Side-chain changes in a minibinder against a Paracidovorax DUF2917 protein

The surface this binder covers on the DUF2917 domain-containing protein from Paracidovorax is mostly loops, with a few strand residues alongside. One loop offers a proline and a tyrosine among glutamates, and another a short nonpolar stretch. The binder, 91 residues long, lays two helices across them. All structures and outcomes here come from a predictive model, and nothing has been measured.

Target sequence: MQALQPSSAFSVECNTTSDATPPRLCLRHREDGDILLDLPGAVMEAQFEAVDGYLVFTTENTPYEEALHVHWIARDGRVLDAVELSAPYTPAIFANAVLAAPRTVRFTFFNDGRLWSVEVARTPRRQWHGPPYPARRRARWWRPGWLLIAVQ

Starting binder: MRLEDEEDLSPEEEEKAAPFIDEGKKLMAKMRQLKEEGKLSEELKNKLFSILDEQGDILQKLLRGEISLDEAKAEVKKLVEKAKEYIRKYA

Structure prediction before any mutation:
Amino acid sequence: MQALQPSSAFSVECNTTSDATPPRLCLRHREDGDILLDLPGAVMEAQFEAVDGYLVFTTENTPYEEALHVHWIARDGRVLDAVELSAPYTPAIFANAVLAAPRTVRFTFFNDGRLWSVEVARTPRRQWHGPPYPARRRARWWRPGWLLIAVQ
Amino acid sequence: MRLEDEEDLSPEEEEKAAPFIDEGKKLMAKMRQLKEEGKLSEELKNKLFSILDEQGDILQKLLRGEISLDEAKAEVKKLVEKAKEYIRKYA
Repeated sequence: MQALQPSSAFSVECNTTSDATPPRLCLRHREDGDILLDLPGAVMEAQFEAVDGYLVFTTENTPYEEALHVHWIARDGRVLDAVELSAPYTPAIFANAVLAAPRTVRFTFFNDGRLWSVEVARTPRRQWHGPPYPARRRARWWRPGWLLIAVQ
Repeated sequence: MRLEDEEDLSPEEEEKAAPFIDEGKKLMAKMRQLKEEGKLSEELKNKLFSILDEQGDILQKLLRGEISLDEAKAEVKKLVEKAKEYIRKYA
């Protein structure tokens, strides 16, 4: 299936409770226990899957300055692309997530009326413009990316 | 790499901040619970988010020395009760 669908492929196996370090999540694939992900965050907010990978949304659980991490992960567990959404001193909650198009998840994050979307391209593309503030790509700048983030 | 320009808290400041961060985490957890139960309407979300914003403002004032620890605790206690009332009324 080329379109994204809600997924339960990964379960949280461990997370950090450290106050002094960035939180990390360990996610284990339920059907292939050799696949283990080490992602930033403290809460897995949502996961989706398609024939070519997994789209995973995590947050840091930092109440007065929240961060959302979005990862595109190959079926074998390699992280292919990542974006981050956070702003200084800005609380947020990941909510109202829907599949707005076959490879697009739409959601709210900041409590400011803006609607965000993440689209997963079929092949990585060079992006000549950065994502809209305050989103940031976490991939190396010279690499094409799969994740297209937008706001309306 | 961890951001070098983030303000580091002294151990004493971290100890002062911890209960306020814990209260913020409790409110976030409650909002997630209400969301999972289908009880987090847009109206309730806006109200609880306002509480979270105010809690953050109080912590900032405390860390800047603009209010005392006792003042900050009293204000957060009022906000916790206000959040409980919003949940009772709108959930």

Each mutant is built on the current lead and compared with it, beginning with the starting binder.

After Arg32Tyr/Asp53Ile, the binder shows a predicted loss in affinity. Arg32, in the first helix, forms salt bridges with target Glu45 and Glu66, hydrogen bonds to Thr59 and Asn61, and rests against Val43. Tyrosine hydrogen bonds to Glu45 and leans on it and Ile93, but a neutral ring cannot replace the salt bridges, which probably explains the loss. Binder Lys35 also slips off target Ala95, while position 53 only grazes target Pro91 either way.

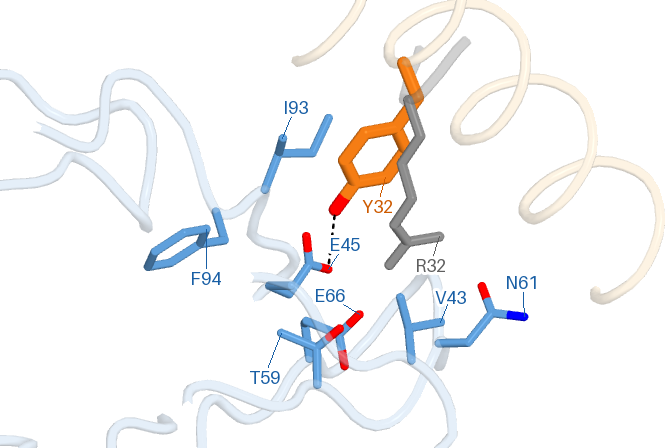
Arg32Tyr near target Glu45, Glu66 and Ile93, with the old side chain gray, the new one orange and target residues blue. In every panel, a dashed line is a polar contact in that particular model; the text goes by what most predictions agree on, which may be fewer bonds.

Leu59Phe/Gln60Glu, in the second helix, is predicted to strongly disfavor binding. Leu59 lies against target Tyr64, and Gln60 just brushes target Tyr89. The mutant cannot be placed reliably on the target, so its contacts are unknown. The ring may be too bulky, or the added negative charge may suit this acidic surface poorly.

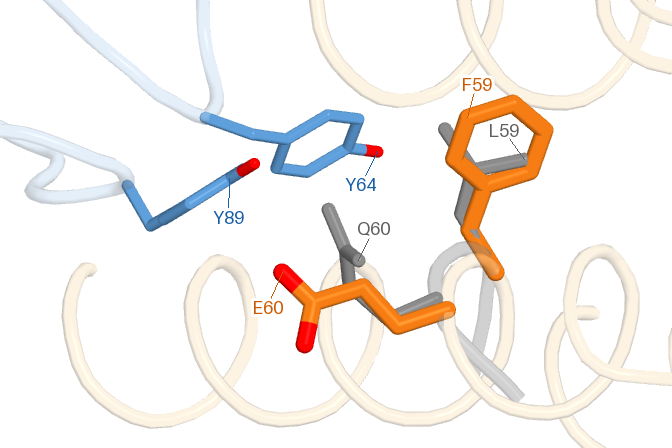
Leu59Phe/Gln60Glu laid onto the earlier pose, with target Tyr64 and Tyr89.

With Met28Trp/Arg32His, the modelled binder holds the target far more loosely, and no dependable complex emerges. Met28 normally sits against target Pro63, where a rigid indole may not fit. Histidine is shorter than arginine and mostly uncharged, so it is unlikely to bridge the two target glutamates.

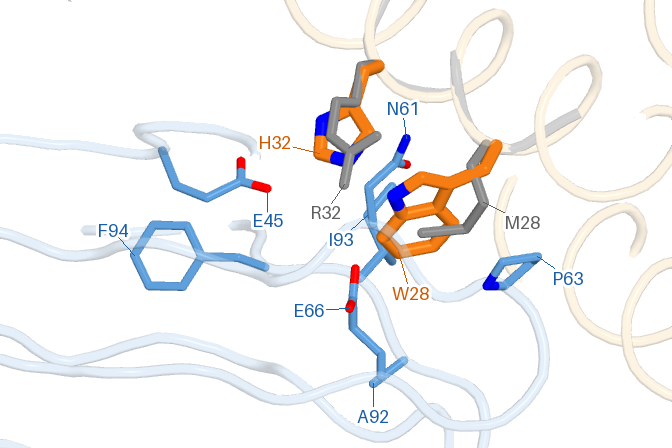
Met28Trp/Arg32His laid onto the earlier pose, near target Glu45, Pro63 and Glu66.

According to the prediction, Glu23Met/Lys25Arg binds much worse than the current lead. Both sit in the first helix, where Lys25 touches target Pro63 and Glu23 makes no lasting contact. Arginine keeps the charge, and with the mutant's placement uncertain, the contacts do not explain so large a drop.

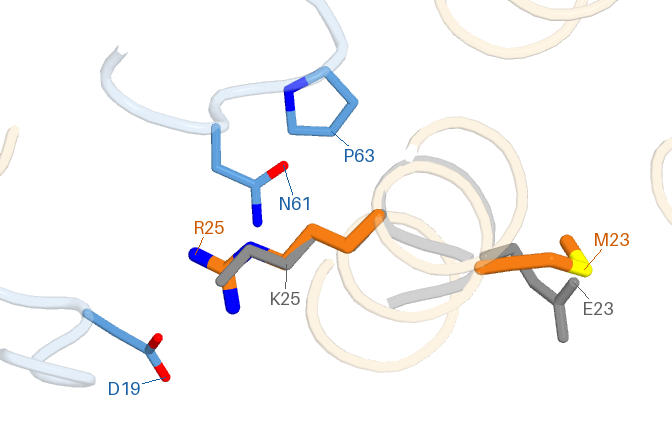
Glu23Met/Lys25Arg laid onto the earlier pose, with target Asp19, Asn61 and Pro63.

Glu23Gly/Arg32Tyr brings a large predicted loss in affinity, with no trustworthy binding mode. Tyr32 again removes the charge that pairs with target Glu45 and Glu66, but the earlier Tyr32 mutant suffered less. Glycine may add to the damage by loosening the first helix, and Glu23 could matter without steadily touching the target.

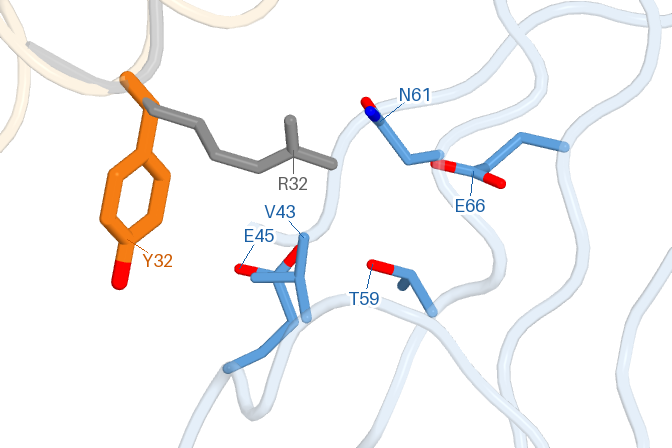
Arg32Tyr laid onto the earlier pose, among target Val43, Glu45 and Glu66.

In the model, Met28Ser/Phe49Asn heavily disfavors binding and leaves the binder's position unresolved. Phe49, in the second helix, covers target Pro91, Ala92, Ile93 and Asn111, while Met28 covers Pro63. Two smaller polar side chains would bury much less of that largely nonpolar surface, though their shares of the loss cannot be separated.

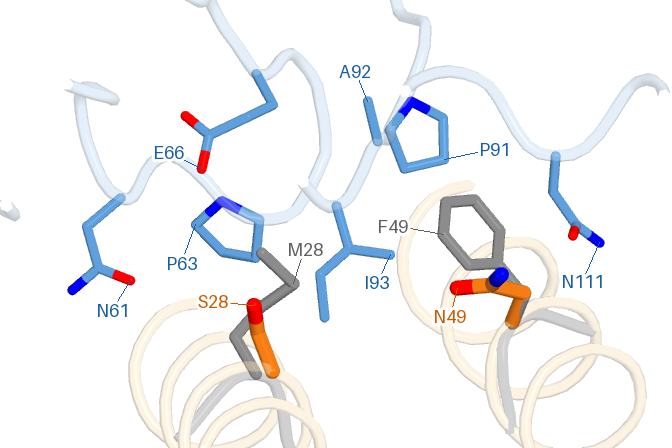
Met28Ser/Phe49Asn laid onto the earlier pose, with target Pro63, Pro91 and Ile93.

After Met28Phe/Met31Tyr, the binder is expected to hold on far more loosely. These methionines, a helical turn apart, meet target Pro63 and Ile93 respectively. A flexible chain can adapt to an uneven surface, whereas two stiff rings may crowd it. There is no reliable complex to check this against.

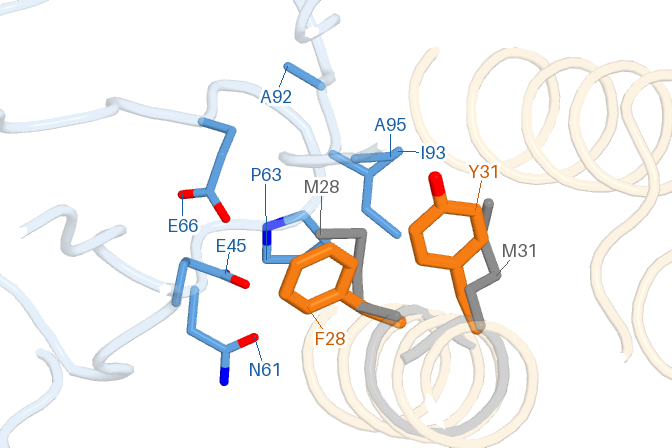
Met28Phe/Met31Tyr laid onto the earlier pose, near target Pro63 and Ile93.

The prediction has Leu52Val/Gln55Leu binding much worse, without a settled arrangement on the target. In the second helix, Leu52 reaches target Pro63, Tyr64 and Pro91, and Gln55 both hydrogen bonds to Tyr64 and lies against it. Valine has less reach and leucine lacks the amide, so both changes plausibly weaken the hold on that tyrosine.

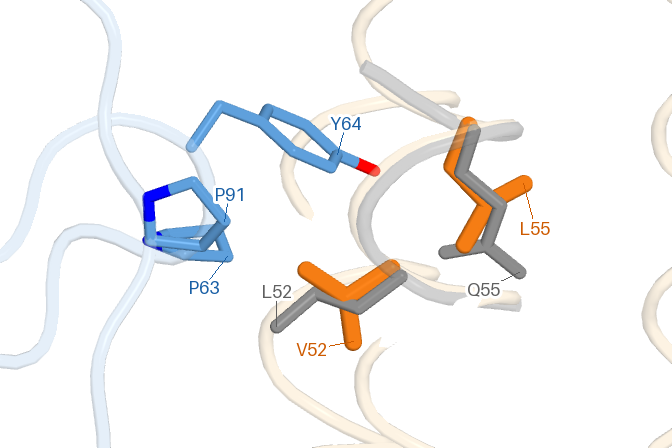
Leu52Val/Gln55Leu laid onto the earlier pose, with target Pro63, Tyr64 and Pro91.

Glu7Gly/Ala29Asn gives a predicted gain in affinity and becomes the current lead. Position 7, in the binder's N-terminal loop, has no consistent target contact before or after. Asn29, in the first helix, skims target Asn61, which alanine did not. Shedding a negative charge might help, but the contacts explain little.

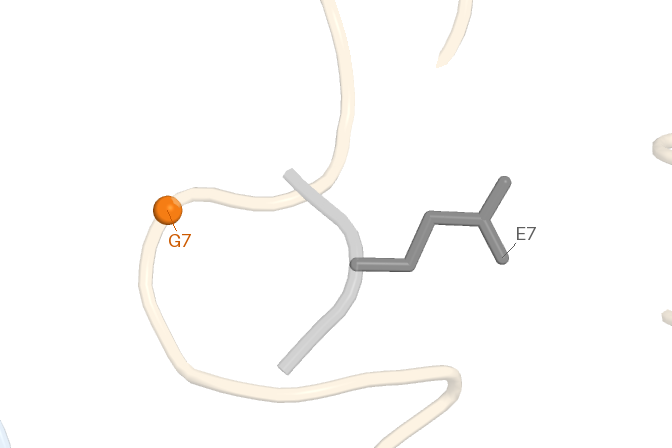
Glu7Gly, with the old binder laid onto the new pose and no target residue close enough to draw.

Phe20Gly/Met28Arg is computed to strongly disfavor binding, and the model cannot dock it convincingly. Phe20 hydrogen bonds to target Tyr64 through the backbone, which glycine could also do, but losing the ring may destabilize the first helix. Met28, now touching target Pro63 and Glu66, gives way to a charged group that may fit poorly against the proline.

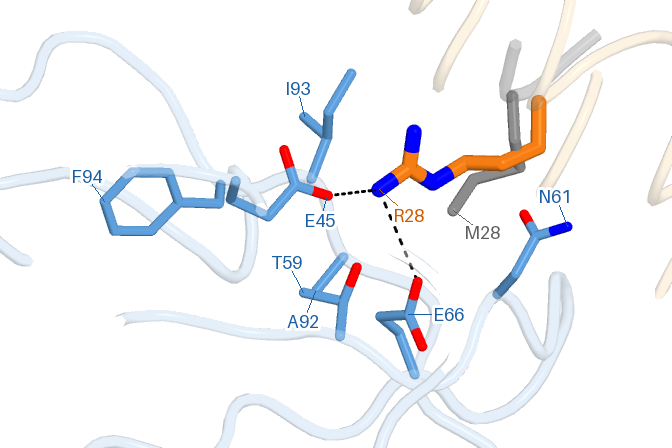
Met28Arg near target Glu45, Asn61, Glu66 and Ile93.

After Asp5Tyr/Asp53Glu, the binder is predicted to grip the target more tightly, and both changes are carried forward. Neither makes a firm new contact: position 5 stays free of the target, and Glu53 grazes target Pro91 as aspartate did. Binder Arg2, however, gains a salt bridge with target Glu60, so the effect may be an indirect one on the N-terminal loop.

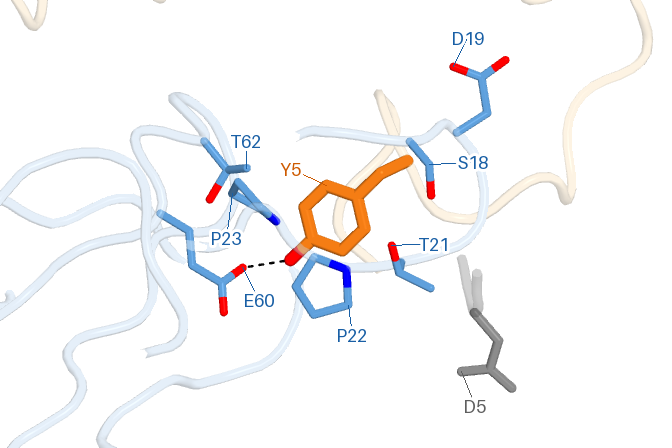
Asp5Tyr, with the old binder laid onto the new pose, near target Thr21, Pro22 and Glu60.

According to the model, Arg32Val/Glu42Thr binds far worse than the current lead and has no clear placement. Valine can supply neither the salt bridges to target Glu45 and Glu66 nor the hydrogen bond to Asn61. In the second helix, threonine may also be too short to keep Glu42's hydrogen bond to target Asn96.

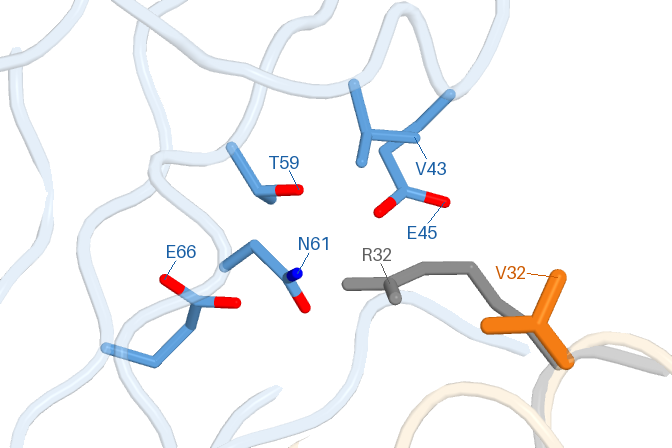
Arg32Val laid onto the earlier pose, with target Glu45, Asn61 and Glu66.

Ile21Val/Met28Leu shows predicted parity in affinity, so the current lead stays. Val21 touches target Pro63 as isoleucine did. Leu28 also keeps Pro63, trading Glu66 for Asn61 and Ile93, while binder Arg2 loses its bridge to target Glu60. Position 28 appears to tolerate an aliphatic side chain of about methionine's size.

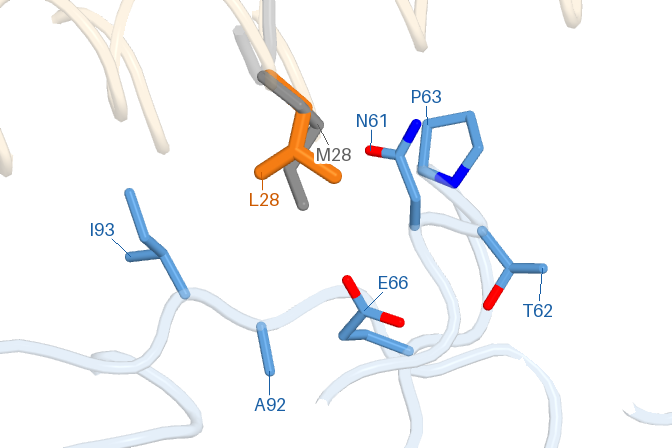
Met28Leu among target Asn61, Pro63, Glu66 and Ile93.

Arg2Met/Glu4Thr, in the N-terminal loop, has a roughly neutral influence on predicted binding and is not kept. Arg2 bridges target Glu60 and Glu84 and touches Glu65, and methionine gives all this up. Thr4 now brushes target Glu65, and binder Tyr5 settles against it. Either that compensates, or the salt bridges are worth little, as is common for exposed ones.

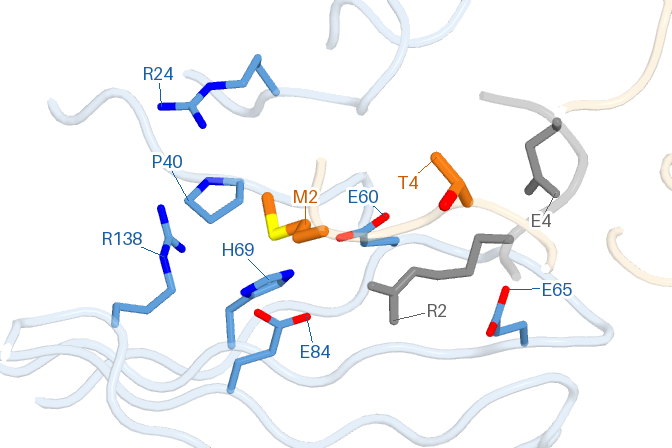
Arg2Met/Glu4Thr, with the old binder laid onto the new pose, near target Glu60, Glu65 and Glu84.

With Glu4Pro/Lys35Arg, the modelled binder holds on more tightly, making this the current lead. Pro4 rests against target Tyr89, where glutamate had no regular partner. In the first helix, Arg35 keeps lysine's salt bridge to target Glu45 and hydrogen bond to the Phe94 backbone, but loses the Ala95 contact. Proline may stiffen the loop and arginine may bond with better geometry, though neither is tested alone.

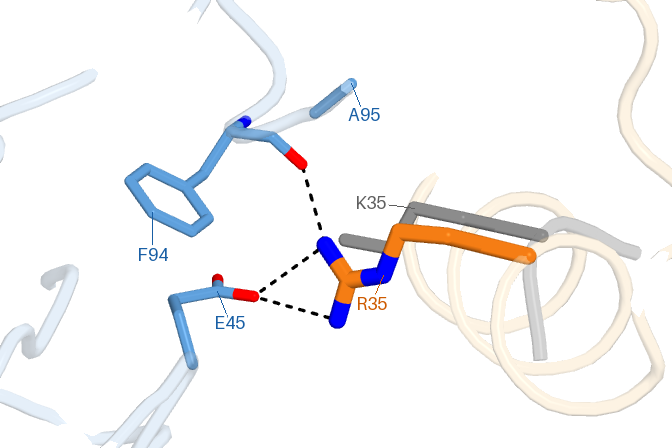
Lys35Arg with target Glu45, Phe94 and Ala95.

The prediction is that Leu52Trp/Gly56Val binds worse than the current lead. Trp52 hydrogen bonds to the backbone of target Pro63 and touches Pro63, Pro91 and Ala92, but leaves Tyr64. Val56 presses on that tyrosine, which glycine hardly reached, and binder Ile21 meets it too. Binder Gln55, however, loses both its hydrogen bond and its packing there, suggesting that the added bulk displaces a better interaction.

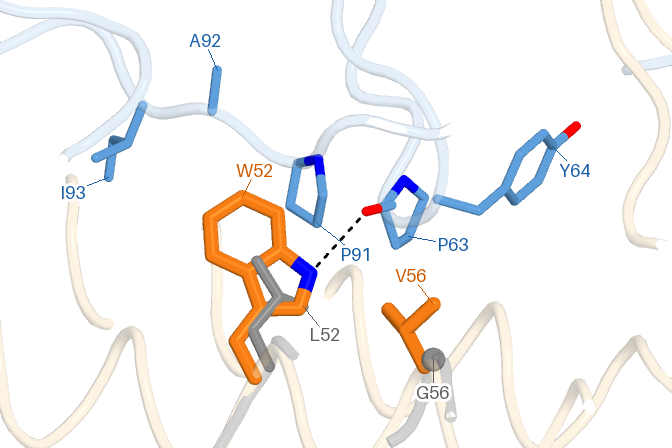
Leu52Trp/Gly56Val with target Pro63, Tyr64, Pro91 and Ala92.

After Arg32Ala/Glu53Asp, the binder shows a large predicted loss in affinity and sits differently on the target. Ala32 keeps none of arginine's contacts. Asp53 leaves target Pro91 for a salt bridge with Arg126 and hydrogen bonds to Arg126 and Trp128. Since the starting binder has Asp53 and uses the original site, losing Arg32 is the likelier cause.

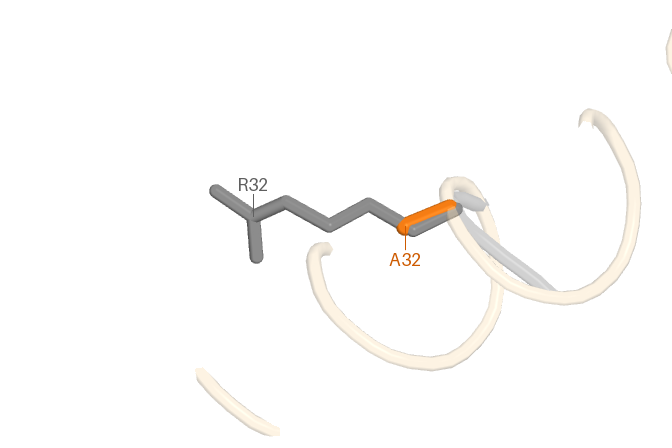
Arg32Ala, with the old binder laid onto the new pose and no target residue close enough to draw.

Pro4Ile/Glu42Arg disfavors binding in the prediction. Ile4 gives up proline's contact with target Tyr89 and only skims Glu65. Arg42 loses the hydrogen bond to target Asn96 and finds no replacement. Either loss could matter, and extra positive charge does not seem to be enough by itself.

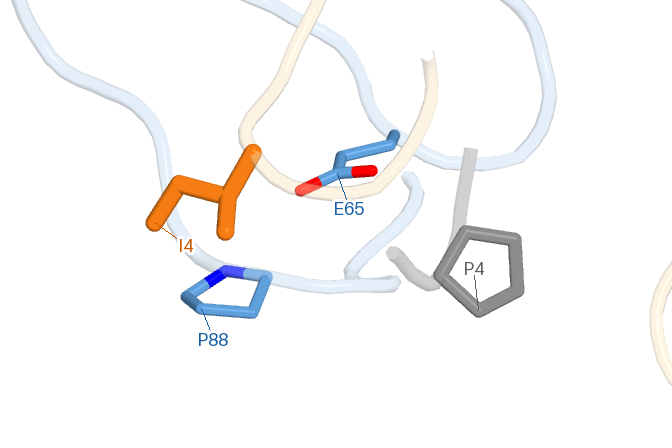
Pro4Ile, with the old binder laid onto the new pose, near target Glu65 and Pro88.

The best design overall carries Glu4Pro/Asp5Tyr/Glu7Gly/Ala29Asn/Lys35Arg/Asp53Glu. It is predicted to bind far better than the starting binder, with a confidently modelled interface.

Final binder: MRLPYEGDLSPEEEEKAAPFIDEGKKLMNKMRQLREEGKLSEELKNKLFSILEEQGDILQKLLRGEISLDEAKAEVKKLVEKAKEYIRKYA

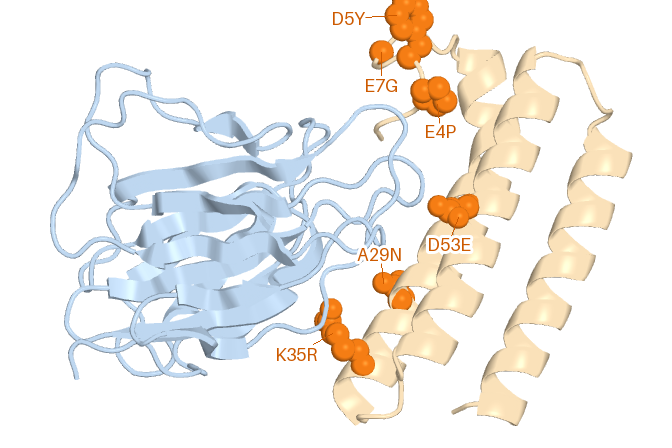
The final complex, with the target pale blue, the binder pale orange and the side chains that differ from the start as orange spheres.

For this target, the predictions favor arginine at binder position 32, facing target Glu45 and Glu66, as every mutant replacing it fares worse. A second positive side chain at 35 also reaches Glu45. Target Pro63 and Ile93 suit medium aliphatic side chains: isoleucine or valine at binder 21, methionine or leucine at 28, and methionine at 31. Binder Phe49 covers the target's Pro91 to Ile93 stretch, and binder Leu52, Gln55 and Leu59 surround target Tyr64. At the rim, binder Glu42 hydrogen bonds to target Asn96, and binder Lys45 and Asn46 to target Asn111.

The predictions argue against added bulk around target Pro63 and Tyr64, small polar replacements in the nonpolar center, and glycine at binder 20 or 23. The predicted gains come with a conserved center and a less acidic N-terminal loop that places Pro4 against target Tyr89. Because every mutant has two changes, these preferences for single positions remain inferences.